Engineer: The target is a glutaredoxin domain-containing protein from an unclassified Alteromonas, possibly just one domain of it: MLHIYGYKGCHYCELAQEFLTAKGLPYKYYDIKSPQQKDKLDFIKDQGFTSVPQVYLDDKHIGGYNDLYSAVMLGSISK

The starting binder is a nanobody, numbered sequentially along its chain: QVQLVESGGGLVQPGGSLRLSCAASGISISNYRMGWYRQAPGKQRELVARSFVGGRTEYADSVKGRFTISRDNDKSTVYLQMNSLKPEDTAVYYCNIRRYSPTRGVWSESWGQGTQVTVSS

Co-folded model of the target and the binder:
């Protein structure tokens, strides 16, 4: 399961979702600016991430949009 | 399994220097917060330094200007350069990694076994 941490209005967060949708890859998206997702915002800050999106495959950190794109296109991520 | 191993501790005179190393196995450290903590006998473990993803660092006031945290992501190793050491720096020093599990929605921390630093005349 892919996990994407981002917020509304984030260009690369939207590209990541559009890309995965076009590839038919399921994902969960977390809006870290949402009050319901405060623990996700805390995790992002506590690690020191300075950009969004941040992408996980299960518990494995993939990276940002470019890392996700490369991983999918090289076949490292599949359904 | 994540494992952290500290090294580089020892006995040193006041004003001396030591460099601690923390080798991580089972994980690439590039995307995780790393830290050094210390614990003197009879005291609570206290923060010494943190290295955040992206290179930001944080220091306890008592060590600012004397200690420097750094990392070598290629070697999965975190360092603590300790200069101008004082008797008050005597403690067991621990390396720490803090991780988030998206699948479980929980934090986890891993700690090394510690390395003794003794600053004495």
């Amino acid at each position: 399961m892919l996990h994407i941490y981002g917020y509304k209005g984030c260009h690369y967060c939207e590209l990541a979702q559009e890309f995965l949708t076009a590839k038919g890859l399921p994902y969960k998206y977390y809006d870290i600016k949402s009050p319901q997702q405060k623990d996700k915002l805390d995790f992002i800050k506590d690690q020191g991430f300075t950009s969004v999106p941040q992408v996980y495959l299960d518990d494995k950190h993939i990276g940002g949009y470019n890392d996700l794109y490369s991983a999918v296109m090289l076949g490292s991520i599949s359904k | 399994q994540v494992q952290l191993v500290e090294s580089g501790g020892g006995l040193v005179q006041p004003g001396g220097s030591l460099r601690l190393s923390c080798a991580a196995s089972g994980i690439s450290i590039s995307n995780y917060r790393m830290g050094w903590y210390r614990q003197a006998p009879g005291k609570q473990r206290e923060l010494v330094a943190r290295s955040f993803v992206g290179g930001r660092t944080e220091y306890a006031d008592s060590v600012k200007g004397r200690f420097t945290i750094s990392r070598d992501n290629d070697k999965s190793t975190v360092y603590l350069q300790m200069n101008s050491l004082k008797p008050e720096d005597t403690a067991v020093y621990y390396c720490n990694i803090r991780r988030y599990s998206p699948t479980r929605g929980v934090w986890s921390e891993s700690w090394g076994q510690g390395t003794q630093v003794t600053v004495s005349s």

Where does it sit?

Analyst: CDR1 meets the target's His61, CDR2 lies along its Asp46 to Phe49, and CDR3 reaches from its helical Phe43 to its loop residue Asp59. The binder's Arg33 and Arg98 both form salt bridges with the target's Asp46. Every structure and outcome here is a computer prediction, based on how a model rates the interface, and none is measured.

Engineer: What happens with R33W in CDR1 and Y100D in CDR3?

Analyst: The modelled interface deteriorates, and the variant has no reliable placement. Tryptophan cannot keep Arg33's salt bridge to the target's Asp46, and aspartate puts a charge where Tyr100 rests against the target's Phe43. Either could be costly.

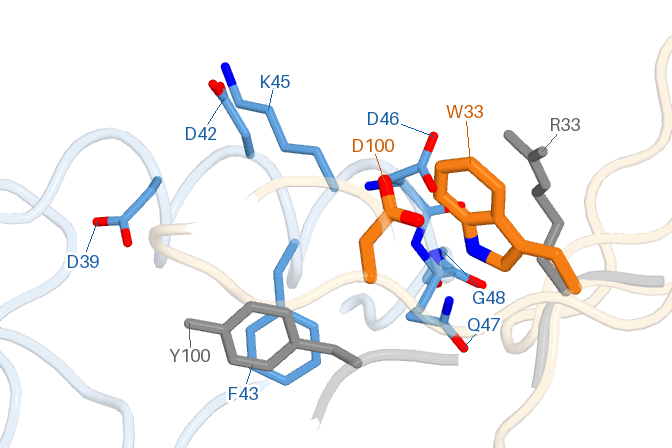
R33W and Y100D, laid onto the earlier pose near the target's Phe43, Asp46 and Gln47, with old side chains gray, new ones orange and target residues blue. Throughout, dashed lines are the polar contacts of just the one model drawn; some don't hold up in repeat predictions, and the text doesn't count them.

Engineer: And Y32F in CDR1 with Y100L?

Analyst: That pair is predicted to bind worse, with no dependable pose. Tyr32 only grazes the target to begin with. Leucine keeps position 100 hydrophobic but removes the ring facing the target's Phe43. The two effects cannot be separated.

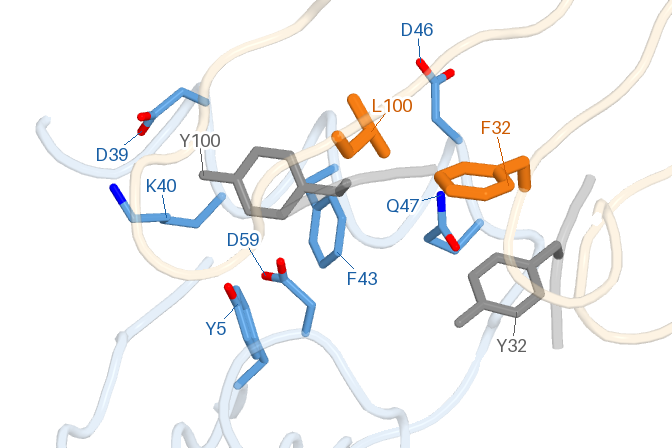
Y100L and Y32F near the target's Phe43, Gln47 and Asp59.

Engineer: Suppose Y32F comes with Y100F and P102I in CDR3?

Analyst: The variant underperforms in silico and again cannot be placed with confidence. Both tyrosines lose their hydroxyls. Pro102 nestles against the target's His3, Tyr5, Tyr56 and Asp59, so isoleucine may disturb both that fit and the loop's shape.

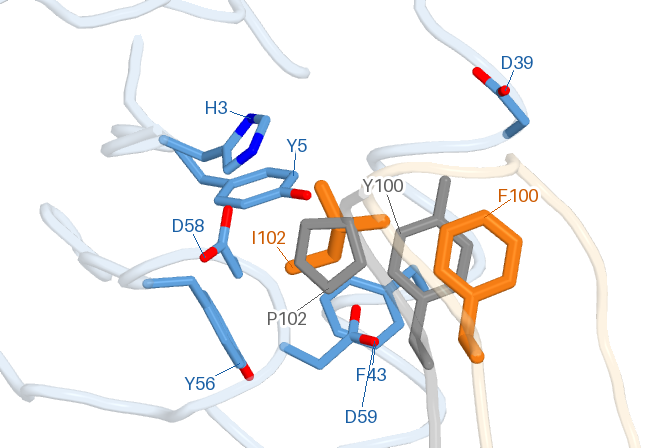
P102I and Y100F near the target's His3, Tyr5, Phe43 and Tyr56.

Engineer: What about R56E in CDR2, with R99H and S101T in CDR3?

Analyst: This is a poorer predicted binder, and its pose is uncertain. The two arginines have only marginal contacts, while Ser101 hydrogen-bonds to the target's Asp59. Losing two positive charges and adding a negative one may suit this aspartate-bearing site badly.

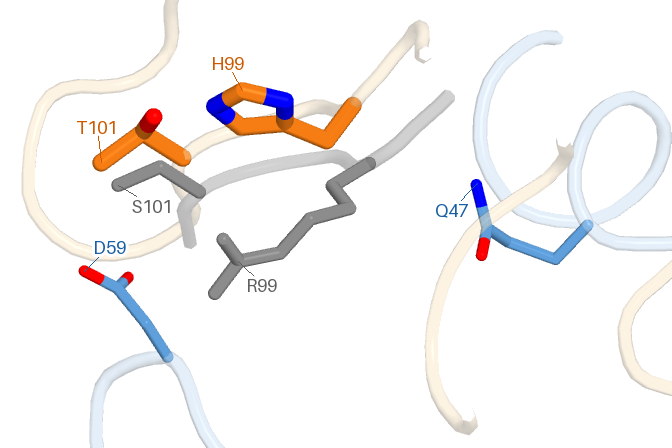
S101T and R99H beside the target's Gln47 and Asp59.

Engineer: How does F52Y in CDR2 fare alone?

Analyst: Predicted binding is about the same. Either ring lies against the target's Asp46 and Gly48, and the hydroxyl finds no partner. The starting sequence remains the best design so far.

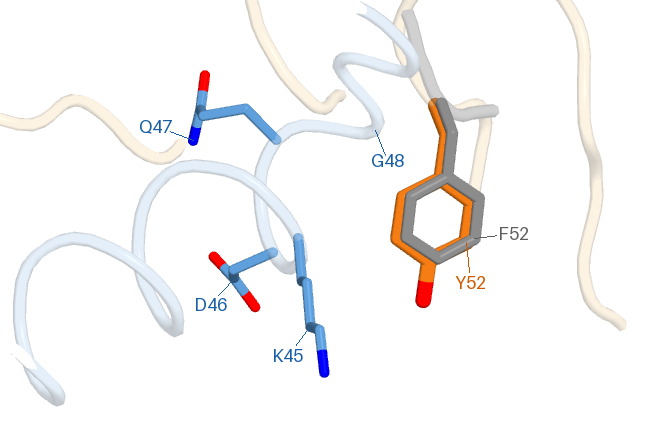
F52Y beside the target's Asp46, Gln47 and Gly48.

Engineer: What do R33Q, V53E in CDR2 and S101Y do together?

Analyst: They are predicted to bind worse, leaving no trustworthy pose. Glutamine cannot form Arg33's salt bridge, glutamate brings charge to where Val53 meets the target's Gln47, Gly48 and Phe49, and tyrosine is far bulkier than Ser101. Any of these could contribute.

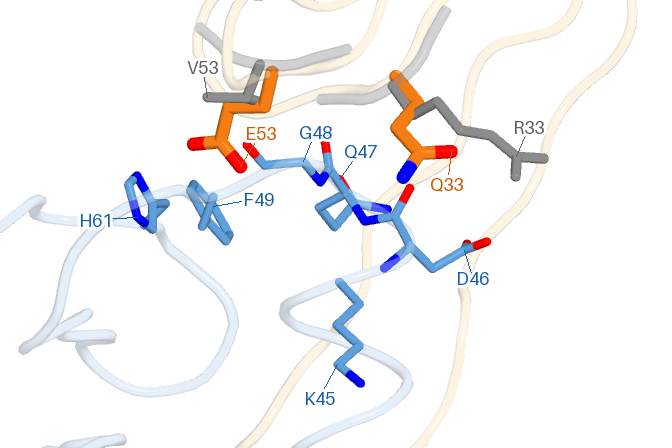
V53E and R33Q, laid onto the earlier pose near the target's Asp46, Gln47 and Phe49.

Engineer: And S101K by itself?

Analyst: The modelled interface improves. Serine's hydrogen bond to the target's Asp59 gives way to lysine lying against that residue. No salt bridge appears, but a positive charge near the carboxylate plausibly helps. The gain comes even though Arg33 loses a backbone hydrogen bond to the target's Gln47 and Thr103 loses packing against its Asp58 and Asp59. S101K is carried forward.

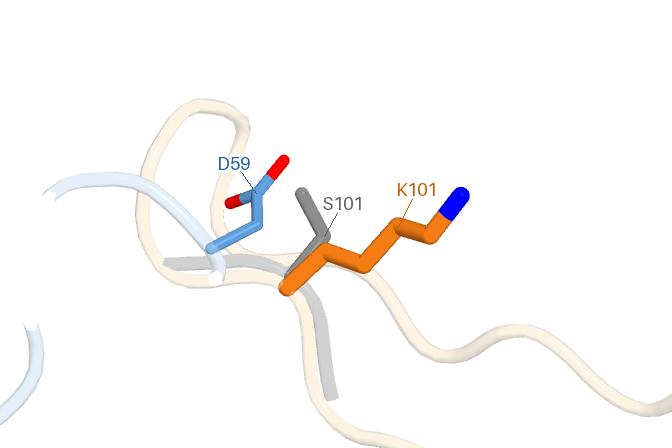
S101K beside the target's Asp59.

Engineer: On that background, what about G54D in CDR2 and S108Y in CDR3?

Analyst: The pair underperforms in silico. Asp54 gains a backbone hydrogen bond with the target's Gly48 and touches its Thr50, and the contacts lost with S101K return. Position 108 has no steady contact before or after. The contacts do not explain the decline.

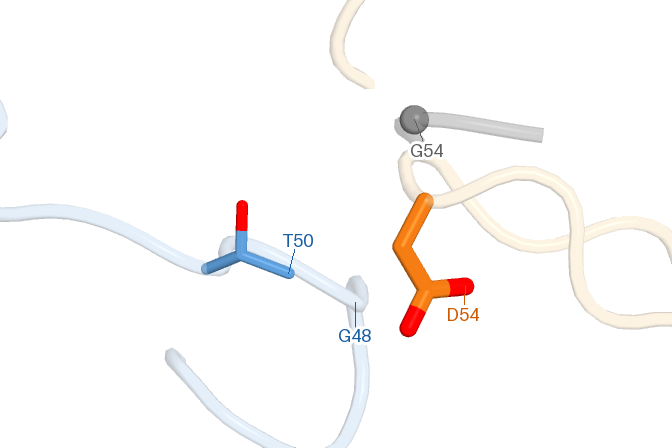
G54D beside the target's Gly48 and Thr50.

Engineer: What does G54D do without S108Y?

Analyst: The prediction is essentially level with the best design so far, so the change is not kept. Asp54 makes the same new contacts, showing that extra contacts need not bring a benefit. This points to S108Y as the liability in the previous trial, at least alongside G54D.

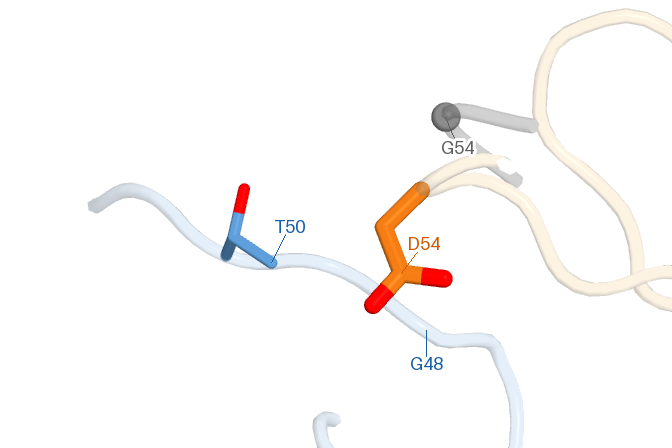
G54D alone, with the target's Gly48 and Thr50.

Engineer: How about T103S and W107F, both in CDR3?

Analyst: That is a far better predicted binder, and both changes are kept. Ser103 preserves threonine's backbone and side-chain hydrogen bonds to the target's Asp59. Phe107 meets the target's Phe43, Asp46 and Gln47 just as tryptophan does, and Arg33 gains packing against that Gln47. Smaller side chains may let the loop settle more comfortably, but such similar contacts hardly explain so large a gain, and neither change can claim it alone.

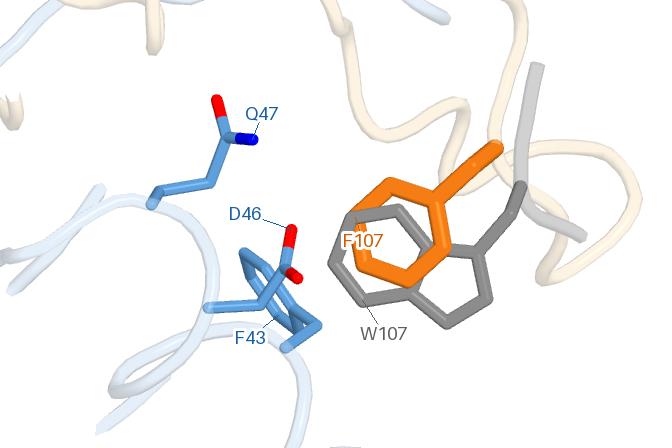
W107F beside the target's Phe43, Asp46 and Gln47.

Engineer: What comes of F52S with Y100W?

Analyst: The modelled interface deteriorates sharply. Trp100 keeps contact with the target's Phe43, reaches its Lys40 and Tyr56, and hydrogen-bonds to its Tyr5. Ser52, however, only brushes the target's Asp46 to Gly48, which phenylalanine covers. Losing that ring is a likely cost, though the bulkier tryptophan could also hurt.

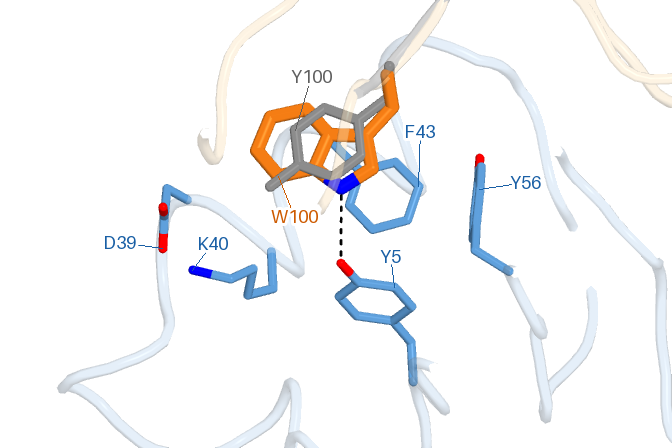
Y100W among the target's Tyr5, Lys40, Phe43 and Tyr56.

Engineer: And F52Y, G54D and R56N, all in CDR2?

Analyst: The combination is predicted to bind worse. Tyr52 loses contact with the target's Gln47, Asp54 again meets its Gly48 and Thr50, and Asn56 loses arginine's faint contact with its Lys45. The first two changes are neutral singly on earlier designs, so suspicion falls on R56N or the combination.

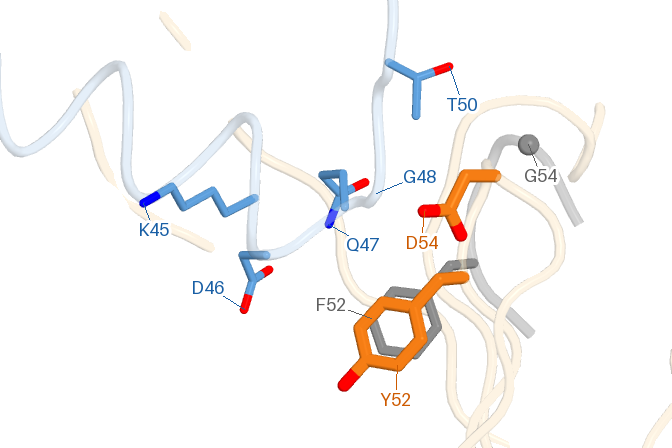
F52Y and G54D along the target's Asp46, Gln47, Gly48 and Thr50.

Engineer: What about G54N, P102H and F107H?

Analyst: The variant underperforms badly in silico, and the pose shifts. His102 loses all of proline's contacts. His107 leaves the target's Phe43 for its Asp42 and a hydrogen bond to its Asp46, while Asn31 loses hold of the target's His61. Asn54 gains contacts along the target's Gln47 to Phe49, but these apparently cannot make up for the lost packing.

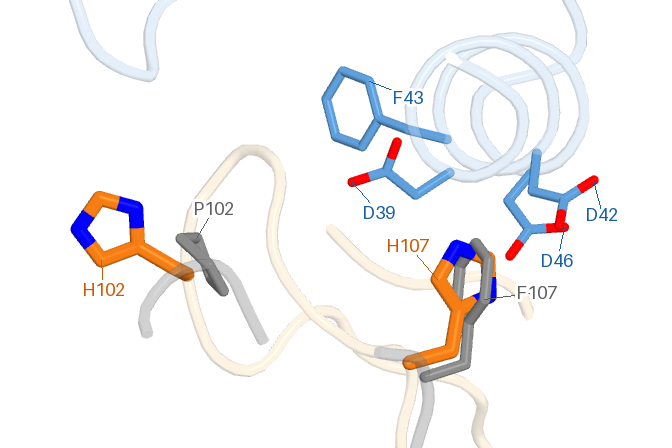
F107H and P102H near the target's Asp42, Phe43 and Asp46, with the old binder laid onto the new pose.

Engineer: How does F52Y alone do on the best design so far?

Analyst: It makes no appreciable difference in silico and is not kept. Tyrosine holds on to the target's Asp46 and Gly48 while losing its Gln47. With both rings tolerated, this also strengthens the suspicion of R56N.

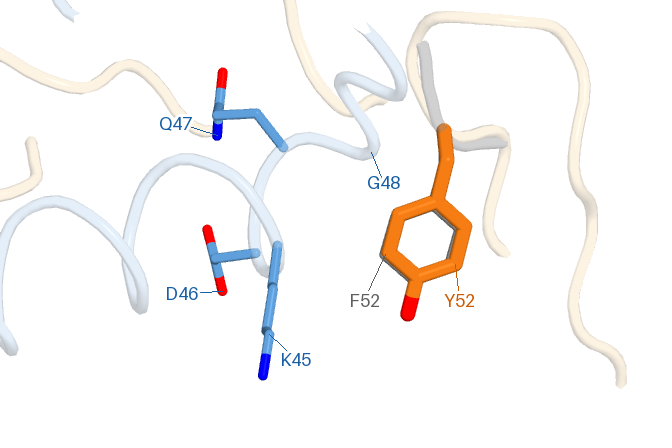
F52Y near the target's Lys45, Asp46, Gln47 and Gly48.

Engineer: And Y32L with F52Q?

Analyst: This is a much poorer predicted binder, with no reliable pose. In the best design so far, Tyr32 rests against the target's His61 and hydrogen-bonds to its backbone, a bond that leucine's side chain cannot make. Glutamine also removes the ring at position 52. Both aromatics may matter.

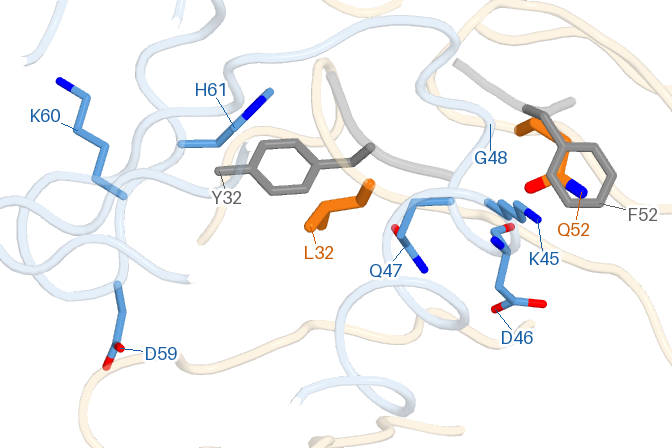
F52Q and Y32L near the target's Asp46, Gly48 and His61.

Engineer: What happens with I29F and N31D in CDR1, plus V53L?

Analyst: The trio outperforms the best design so far in silico and is carried forward. Asn31's contacts with the target's Phe49 and His61 give way to Asp31 forming a salt bridge with its Lys60 and a hydrogen bond to the His61 backbone. Leu53 gives up valine's backbone bond with the target's Gln47 and lies against its Phe49 and His61. Position 29 has no steady contact either way.

Elsewhere, Ser30 gains a hydrogen bond to the target's Lys60, and Arg33 and Arg99 bond to the backbones of its Asp46 and Asp59, respectively, while Arg33 and Phe52 each lose some packing. The new charge pair and hydrophobic fit are plausible reasons for the gain, but no change is isolated.

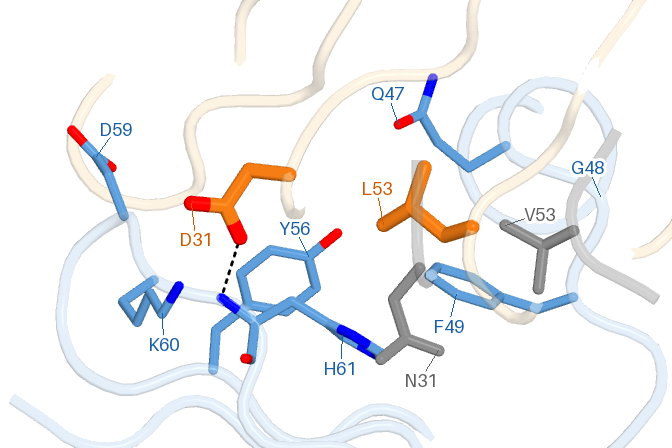
V53L and N31D beside the target's Phe49, Lys60 and His61.

Engineer: What about D31E, R99F and Y100D?

Analyst: Predicted binding is far worse, and the pose becomes uncertain. Glutamate lengthens the side chain paired with the target's Lys60. Phenylalanine removes Arg99's charge beside the target's Asp59, and aspartate replaces the Tyr100 ring lying against its Phe43 and Gln47. The blame cannot be divided.

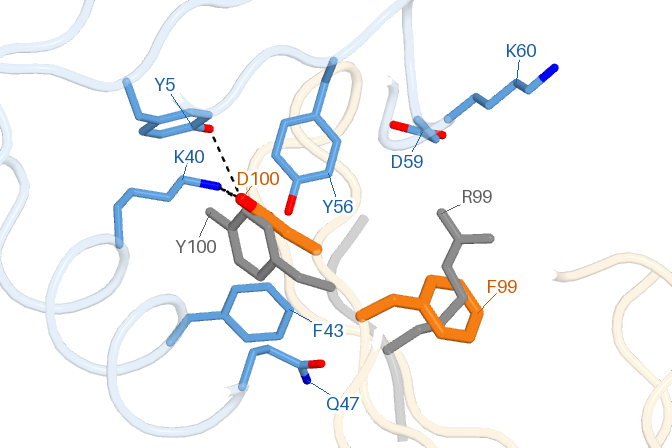
Y100D and R99F near the target's Phe43, Gln47 and Asp59.

Engineer: And L53I?

Analyst: The modelled interface is about unchanged. Isoleucine meets the target's Phe49 and His61 just as leucine does, so either branched shape seems to fit. Leu53 stays.

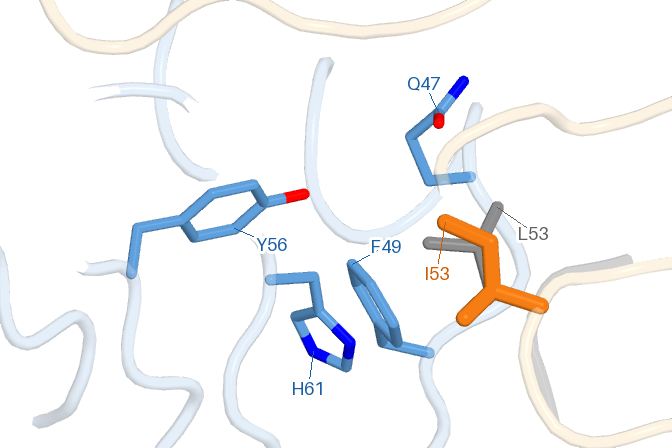
L53I beside the target's Phe49 and His61.

Engineer: Which design comes out best overall?

Analyst: The one carrying I29F, N31D, V53L, S101K, T103S and W107F. It is predicted to bind far better than the start, with a confidently modelled interface: QVQLVESGGGLVQPGGSLRLSCAASGISFSDYRMGWYRQAPGKQRELVARSFLGGRTEYADSVKGRFTISRDNDKSTVYLQMNSLKPEDTAVYYCNIRRYKPSRGVFSESWGQGTQVTVSS

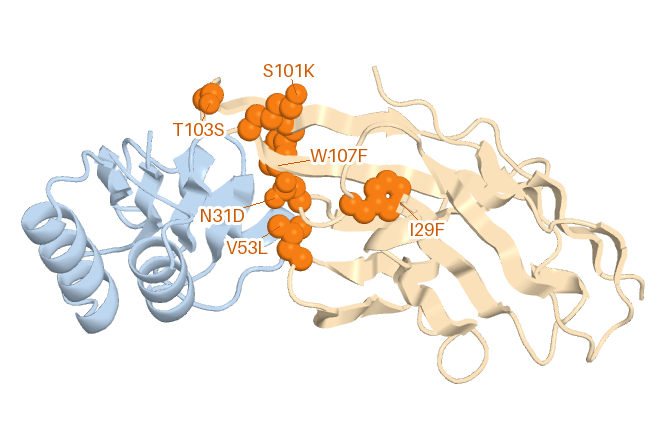
The whole final complex, with the target pale blue, the binder pale orange and side chains that differ from the start as orange spheres.

Engineer: So what does this target want from a binder?

Analyst: The predictions favor charges matched to each part of the site. Arg33 and Arg98 pair with the target's Asp46. Arg99, Lys101 and the small hydrogen-bonding Ser103 surround its Asp59, with lysine at 101 the only gain traced to a single change. Asp31, supported by Ser30, engages the target's Lys60.

They also favor close packing between those charges: Tyr100 and Phe107 against the target's Phe43, Pro102 against its His3 and Tyr56, phenylalanine or tyrosine at 52 over its Gly48, and leucine or isoleucine at 53 against its Phe49 and His61.

The changes to avoid are removing the binder's arginines at 33, 56 or 99, replacing Tyr32, Tyr100 or Pro102, putting non-aromatic residues at 52 or histidine at 107, and adding tyrosine at 108. These warnings come from combined changes, so each is provisional. Extra contacts alone are no guide, as G54D shows by adding them without any predicted gain.